# Tuning an antibody against a Tox-REase-7 domain-containing protein

The target is a Tox-REase-7 domain-containing protein from Skermanella stibiiresistens.

Target sequence: MTVSLNKRFGDAFEAAALSAIRSVVKKTRSYSHALRRITYPDARTDTFLAEVKSGAEVTLTPQIAAQLSIAKEEGLLYYLVVNMQTQVAPEVLARISSHAPSGAEGVAKGMVVRFETSSGKFFRY

Starting antibody Fv, with heavy (HC) and light (LC) chains each numbered sequentially: VH: EVQLVESGGGLIQPGGSLRLSCAASGLTVSNNLMSWVRQAPGKGLEWVSVIFWNGLTYYADSVKGRFTISRDNSKNTLYLQMNSLRAEDTAVYYCARGGLTLDSWGQGTLVTVSS VL: DIQMTQSPSSLSASVGDRVTITCQASQDIIIYLNWYQQKPGKAPKLLIYDADKLQTGVPSRFSGSGSGTDFTFTISSLQPEDIATYYCQQSLSANPTFGQGTRLEIK

Structure prediction before any mutation:
Amino acid sequence: MTVSLNKRFGDAFEAAALSAIRSVVKKTRSYSHALRRITYPDARTDTFLAEVKSGAEVTLTPQIAAQLSIAKEEGLLYYLVVNMQTQVAPEVLARISSHAPSGAEGVAKGMVVRFETSSGKFFRY
Amino acid sequence: EVQLVESGGGLIQPGGSLRLSCAASGLTVSNNLMSWVRQAPGKGLEWVSVIFWNGLTYYADSVKGRFTISRDNSKNTLYLQMNSLRAEDTAVYYCARGGLTLDSWGQGTLVTVSS
Amino acid sequence: DIQMTQSPSSLSASVGDRVTITCQASQDIIIYLNWYQQKPGKAPKLLIYDADKLQTGVPSRFSGSGSGTDFTFTISSLQPEDIATYYCQQSLSANPTFGQGTRLEIK
């Protein structure tokens, strides 16, 4: 029940955030060549990847690292969608920018945004 | 071509203050992670501070509370305000593009903290 | 903090030799390891990023490999202009740390 309850809150937030995003191909199997790792982004199109996180903190997990790598390898925008209270670790923030620089910096072009379930609105992180 | 030019180094007594500048061309400071990295004479490299494109800042524990990284976007210039300087702050200070991978570096400016 | 340990601390080699430097991280850093070259009196220059990717304009005699905690930097045929100190650096965390350096000299 306790684990299921936390999953239910996360799933409800994910569903609300993904419903607010117009185009969704959910949990598509995606492969990072740099990390040699499979991951399943919450949403993927031919122009972007999106990951929805509702926990207290987002850190640079192998899953997120692989998704960032795939976005860079395939020229996709990367969106990290969090709730209004979520804290995103500096090492994740450092890898996502709307003005991704050229060169060796491991930065994906994209955005970290907050989603407010009650209003259906997105805010910049 | 990216160019980063540091200035403002010099000789200062312990407890003193100094402001370093890094003039950038060939990149927009506010669109990048920008870092300060220092190297004590004959020693290795030590990351000091980073400023993010969104203005967030982070510091090495050894300088936290004493140093402040900032920028002036109209001048495309990065700054490091150094207060309460100590002998162990003696180093060449480099400005660099990036926060994780430092792919462009200035020439460095020497700060000497000595009685 | 993530500790980075390089080996050896110094080495001498002849022009044309294959040179290998190793770097060990105190924890798993995936592929997030960079290699820099620093000539005396100059700023460091990025050579290799993300373990094995060659920075633009860097000669192909330089290469890197590894993942996890153990990483290797190689110069396939040493040239006179490669005399420098080499540093590894983890880029996993927003508080990057460097190895202590390896000084490379010509015999």
């Amino acid at each position: 029940m306790t684990v299921s309850l936390n999953k239910r809150f996360g799933d409800a937030f994910e569903a609300a955030a993904l419903s607010a995003i117009r185009s969704v191909v959910k949990k598509t199997r995606s492969y990072s060549h740099a990390l040699r790792r499979i991951t399943y982004p919450d949403a993927r199109t031919d122009t972007f990847l999106a990951e929805v996180k509702s926990g207290a903190e987002v850190t640079l997990t192998p899953q997120i690292a692989a998704q960032l790598s795939i976005a860079k390898e395939e020229g996709l925008l990367y969106y990290l969608v969090v709730n209004m209270q979520t804290q995103v670790a500096p090492e994740v923030l450092a890898r996502i920018s709307s003005h991704a620089p050229s060169g060796a910096e491991g930065v994906a072009k994209g955005m970290v945004v907050r989603f407010e379930t009650s209003s259906g609105k997105f805010f910049r992180y | 071509e990216v160019q980063l030019v540091e200035s403002g180094g010099g000789l200062i007594q312990p407890g003193g203050s100094l402001r370093l500048s890094c003039a950038a061309s060939g990149l927009t400071v506010s669109n990048n992670l920008m870092s300060w990295v220092r190297q004590a004479p004959g020693k290795g490299l030590e990351w000091v501070s980073v400023i993010f494109w969104n203005g967030l800042t982070y510091y090495a524990d050894s300088v936290k509370g004493r140093f402040t990284i900032s920028r002036d976007n109209s001048k495309n210039t990065l700054y490091l305000q150094m207060n309460s300087l100590r002998a162990e702050d003696t180093a060449v200070y480099y400005c660099a593009r990036g926060g994780l991978t430092l792919d462009s570096w200035g020439q460095g400016t020497l700060v000497t903290v000595s009685s | 903090d993530i500790q980075m340990t390089q080996s050896p601390s110094s080495l001498s080699a002849s022009v044309g030799d294959r040179v290998t430097i190793t770097c060990q991280a105190s924890q798993d850093i995936i592929i997030y390891l960079n290699w820099y070259q620093q000539k005396p009196g100059k700023a460091p220059k990025l050579l290799i990023y993300d373990a094995d990717k060659l920075q633009t304009g860097v000669p192909s005699r330089f290469s890197g490999s590894g993942s996890g905690t153990d990483f290797t930097f190689t110069i396939s045929s040493l040239q006179p202009e490669d005399i420098a100190t080499y540093y590894c650096q983890q880029s996993l965390s927003a508080n990057p740390t460097f190895g202590q350096g390896t000084r490379l000299e010509i015999k």

All structures and effects described here are computed predictions, evaluated at the binding interface, rather than measurements.

## Trial 1

What happens with HC G99→E / LC Y32→F?

Prediction: The effect on binding is strongly negative, so the starting design remains the parent sequence. Originally, HC G99 has no steady contact, while LC Y32 rests against target A65 and R95. The variant cannot be placed reliably, so contacts offer no explanation. Adding a charge is the more drastic change, but neither mutation is tested alone.

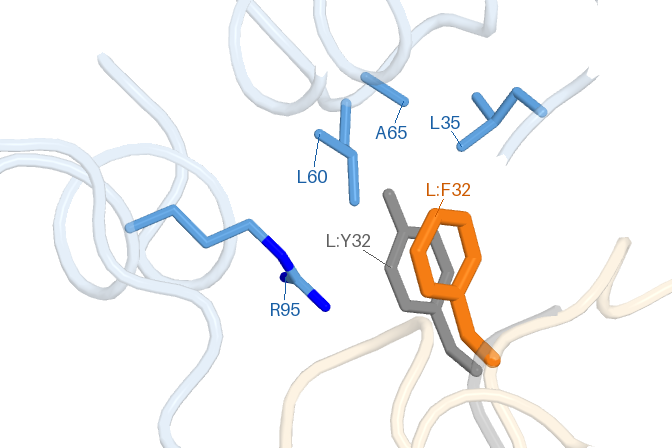
LC Y32→F overlaid on the parent's pose, with the old side chain gray, the new one orange, and target L35, L60, A65 and R95 blue. Dashes in these pictures mark polar contacts in a single prediction; the text goes by what most predictions agree on, which may be fewer bonds.

## Trial 2

How does HC G99→Y / LC A94→G fare?

Prediction: Binding is expected to improve, and both mutations enter the parent sequence. HC Y99 reaches target P90 and A94, nonpolar surfaces that suit a ring. LC G94 trades alanine's contact with target P90 for a backbone hydrogen bond to E91. Nearby, HC L100 shifts from target A94 and R95 to E91, and LC L92 gains target L60. Either mutation could drive the gain.

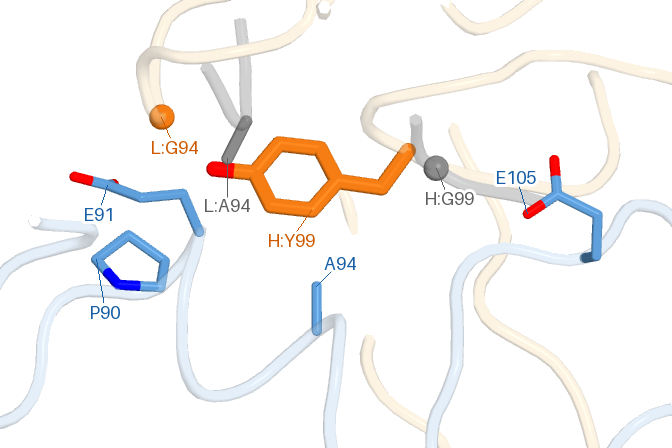
HC G99→Y / LC A94→G beside target P90, E91, A94 and E105.

## Trial 3

What follows from HC L100→T / LC D50→Y?

Prediction: The pair impairs modelled binding and is dropped. HC T100 still meets target E91 and adds a hydrogen bond to E105, while LC Y50 newly reaches target G106. However, HC Y99 loses target A94. The new contacts may not repay the lost nonpolar packing.

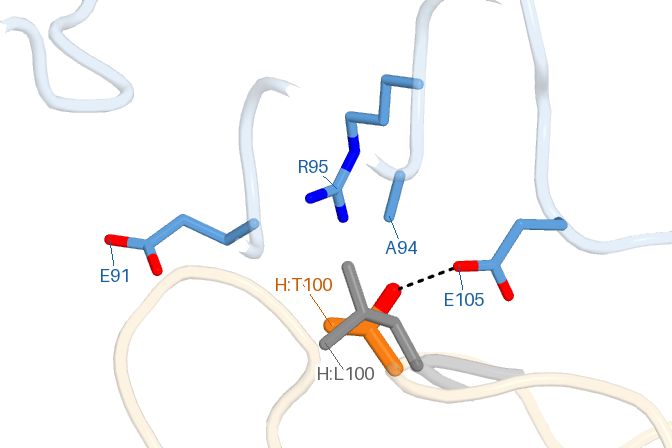
HC L100→T with target E91, A94, R95 and E105.

## Trial 4

What does LC Y32→L / LC Y49→F do?

Prediction: Computed binding is about the same, and the parent sequence stays. LC Y32 lies against target L60, A65 and R95, whereas leucine only grazes L60 and R95. Either ring at LC 49 contacts target E105, suggesting that its hydroxyl is dispensable.

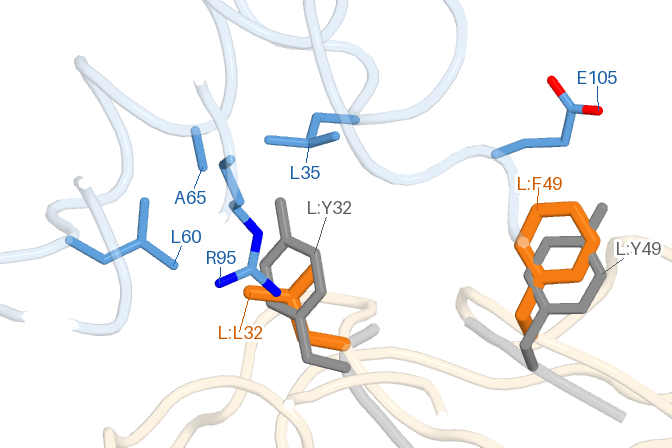
LC Y32→L / LC Y49→F near target L60, A65, R95 and E105.

## Trial 5

Where does LC I30→D / LC Y32→G lead?

Prediction: The mutations are expected to impair binding severely, and neither is kept. In the parent, these side chains together cover target L35, P62, L60, A65 and R95. The variant has no dependable pose. Plausibly, a carboxylate and a missing side chain serve this largely nonpolar patch poorly.

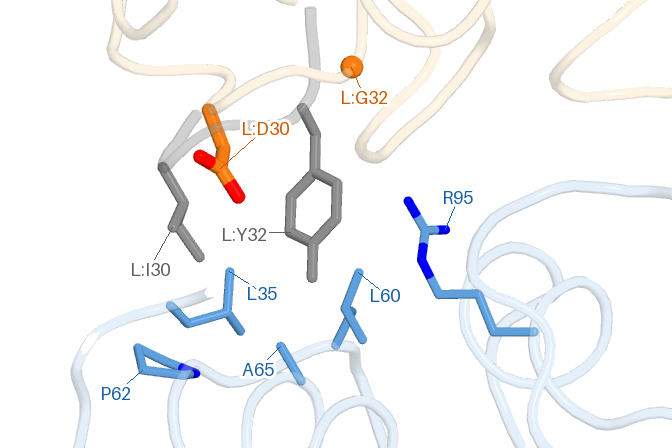
LC I30→D / LC Y32→G with target L35, L60, P62, A65 and R95.

## Trial 6

How does binding respond to HC Y99→F / LC S91→G?

Prediction: The computed effect is negative, so the parent sequence stands. HC F99 retains target P90 and A94, and LC G91 preserves the backbone hydrogen bond to target R95. The bond from LC G94 to target E91 disappears, however. Losing the tyrosine hydroxyl or loosening the LC loop with glycine could be responsible.

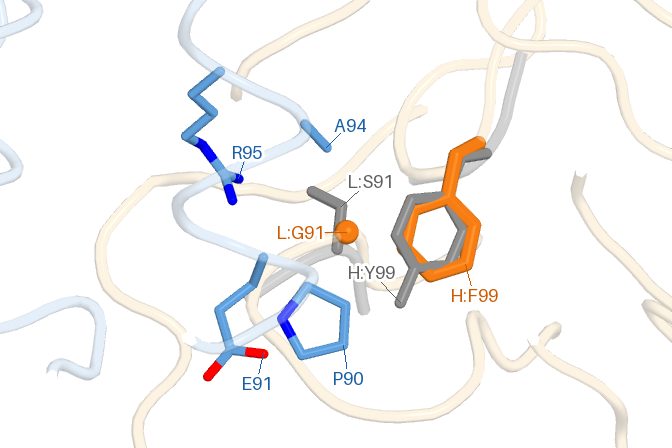
HC Y99→F / LC S91→G beside target P90, E91, A94 and R95.

## Trial 7

What comes of HC L33→I?

Prediction: The modelled effect is neutral, and leucine stays. Both isomers contact target A94. Elsewhere, gains and losses seem to cancel: HC W53 picks up target L93 and H99, and LC L92 bonds to target R95, but HC Y99, LC I30 and LC Y32 lose some packing.

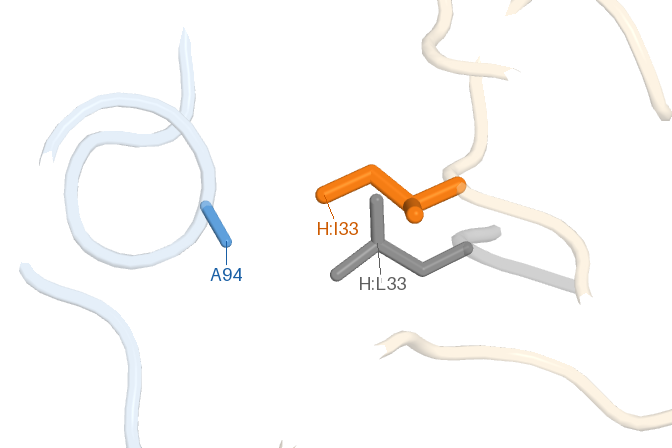
HC L33→I next to target A94.

## Trial 8

What is the effect of HC R97→F?

Prediction: Computed binding hardly moves, so the mutation is not kept. Arginine only brushes target S102 and G103, while phenylalanine settles against them. Such small residues probably offer a ring little nonpolar surface to bury.

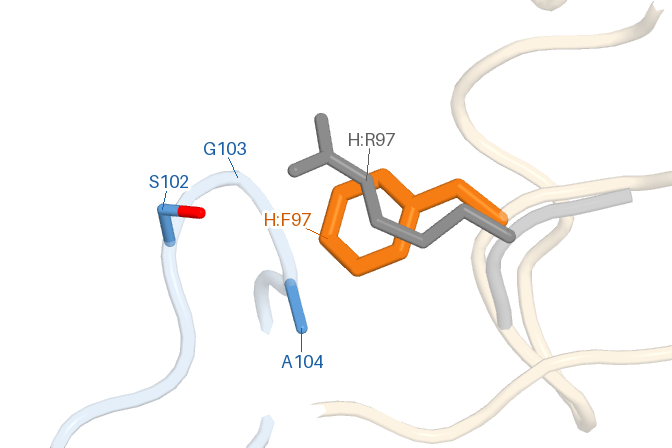
HC R97→F with target S102, G103 and A104.

## Trial 9

How does HC L100→F / LC I30→F turn out?

Prediction: This pair is expected to impair binding and is discarded. HC F100 keeps target E91 and adds A94, which HC Y99 loses. LC F30 holds target P62 but gives up L35, and LC G94 no longer bonds to target E91. The bulkier rings may displace useful neighbors.

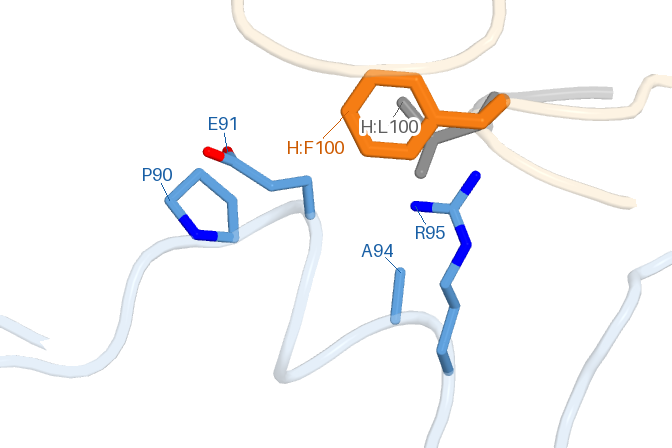
HC L100→F among target P90, E91, A94 and R95.

## Trial 10

What does HC T101→H bring?

Prediction: Modelled binding is essentially unchanged, and threonine remains. The old side chain skims target A104, and histidine just skims target R95, E105 and G106. LC S91 gains a hydrogen bond to target R95, but HC 101 itself appears peripheral.

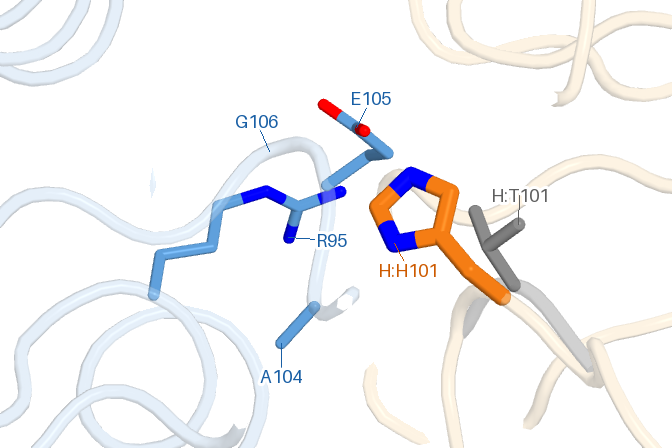
HC T101→H near target R95, A104, E105 and G106.

## Trial 11

What happens with LC I30→L?

Prediction: The computed effect is positive, and LC L30 joins the parent sequence. Both isomers touch target L35 and P62, so the contacts alone do not explain the gain. Leucine branches farther from the backbone and may fit this nonpolar patch more comfortably.

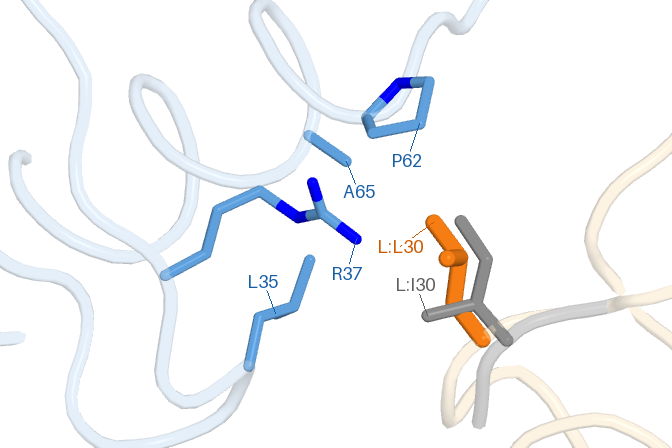
LC I30→L beside target L35, R37, P62 and A65.

## Trial 12

How does HC W53→Y / HC Y58→K fare?

Prediction: Binding is expected to suffer, so neither mutation is carried forward. HC Y53 meets target S97 more fully than tryptophan does, and HC K58 still touches target P90. Despite gains elsewhere, LC L92 loses target L60 and LC G94 loses its bond to target E91. Flexible lysine may also be a poorer partner for proline than a flat ring.

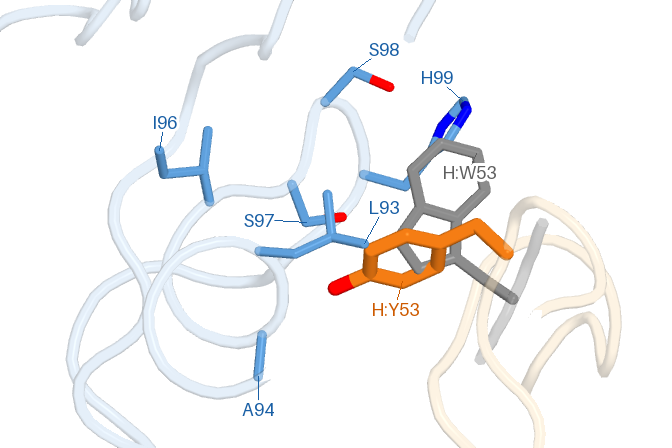
HC W53→Y with target L93, A94, S97 and H99.

## Trial 13

What follows from HC Y99→H?

Prediction: The mutation impairs modelled binding, and tyrosine stays. Where tyrosine sits against target P90 and A94, histidine makes only glancing contact. HC L100 picks up target A94, but LC L92 loses target L60. The smaller, more polar ring probably covers this helix less well.

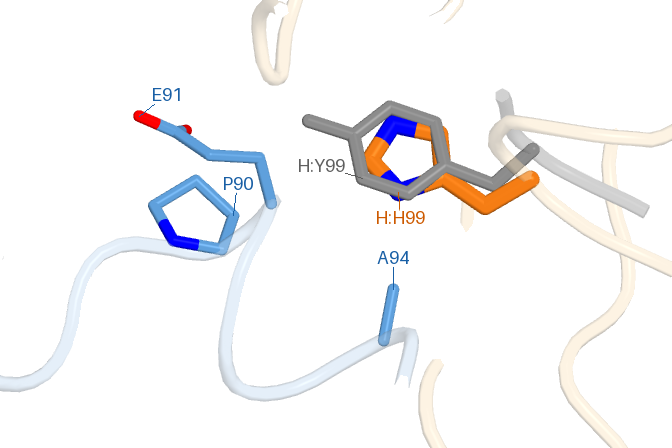
HC Y99→H beside target P90, E91 and A94.

## Trial 14

Where does HC W53→P / HC T101→S lead?

Prediction: The pair is expected to improve binding, and both mutations are kept. HC 53 goes from grazing target S97 to grazing target H99, and HC 101 has no steady contact before or after. The gains lie elsewhere: HC L33 reaches target A100, HC F52 reaches target H99, and HC L100 regains target A94. Proline may reshape its loop to bring neighbors closer, though serine's share cannot be separated.

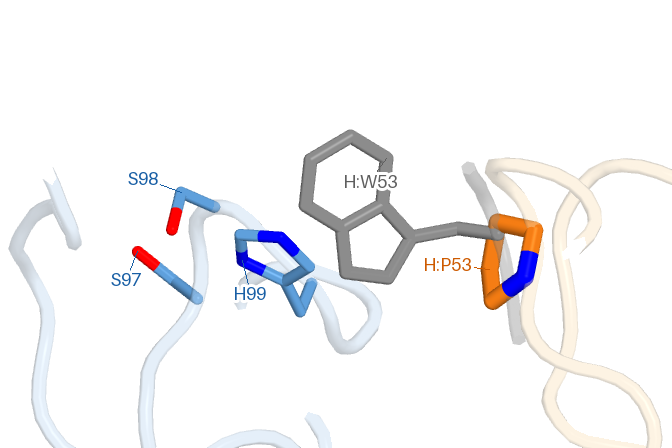
HC W53→P near target S97, S98 and H99.

## The resulting design

The best design carries HC W53→P / HC G99→Y / HC T101→S / LC I30→L / LC A94→G. It is predicted to bind far better than the start, with a confidently modelled interface.

Final sequence: VH: EVQLVESGGGLIQPGGSLRLSCAASGLTVSNNLMSWVRQAPGKGLEWVSVIFPNGLTYYADSVKGRFTISRDNSKNTLYLQMNSLRAEDTAVYYCARGYLSLDSWGQGTLVTVSS VL: DIQMTQSPSSLSASVGDRVTITCQASQDILIYLNWYQQKPGKAPKLLIYDADKLQTGVPSRFSGSGSGTDFTFTISSLQPEDIATYYCQQSLSGNPTFGQGTRLEIK

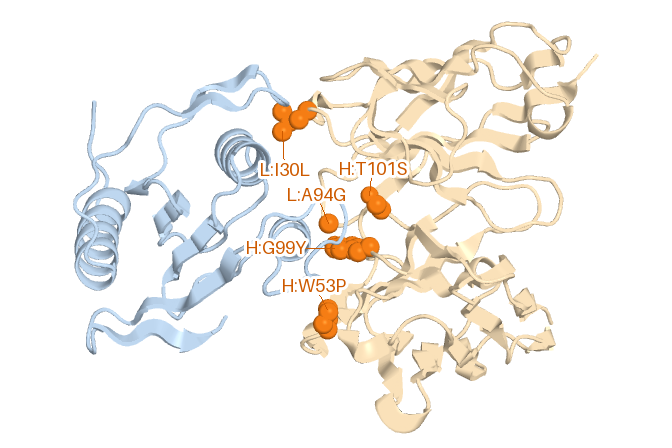
The whole final complex, with the target pale blue, the binder pale orange, and side chains that differ from the start as orange spheres.

## What this target wants from a binder

The predictions favor aromatic and aliphatic cover for the target helix around P90, L93 and A94, supplied by HC F52, Y58, Y99, L33 and L100. At HC 99, tyrosine does better than histidine.

On the neighboring patch of target L35, L60, P62 and A65, they favor nonpolar packing from LC L30, I31, Y32 and L92. Leucine beats isoleucine at LC 30, and also appears tolerated at LC 32.

Polar anchoring comes largely from backbone hydrogen bonds, LC G94 to target E91 and LC S91 to target R95. Each variant seen to lose the E91 bond has poorer predicted binding. In addition, HC N54 hydrogen-bonds to target H99, and LC Y49 rests against target E105.

The predictions argue against acidic residues at HC 99 or LC 30, glycine at LC 32 or LC 91, phenylalanine at HC 100 or LC 30, threonine at HC 100 and lysine at HC 58, although each is tested only within a pair. Extra contact at HC 97 or HC 101 brings no clear predicted benefit, so the fit of the central residues seems to matter more than widening the interface.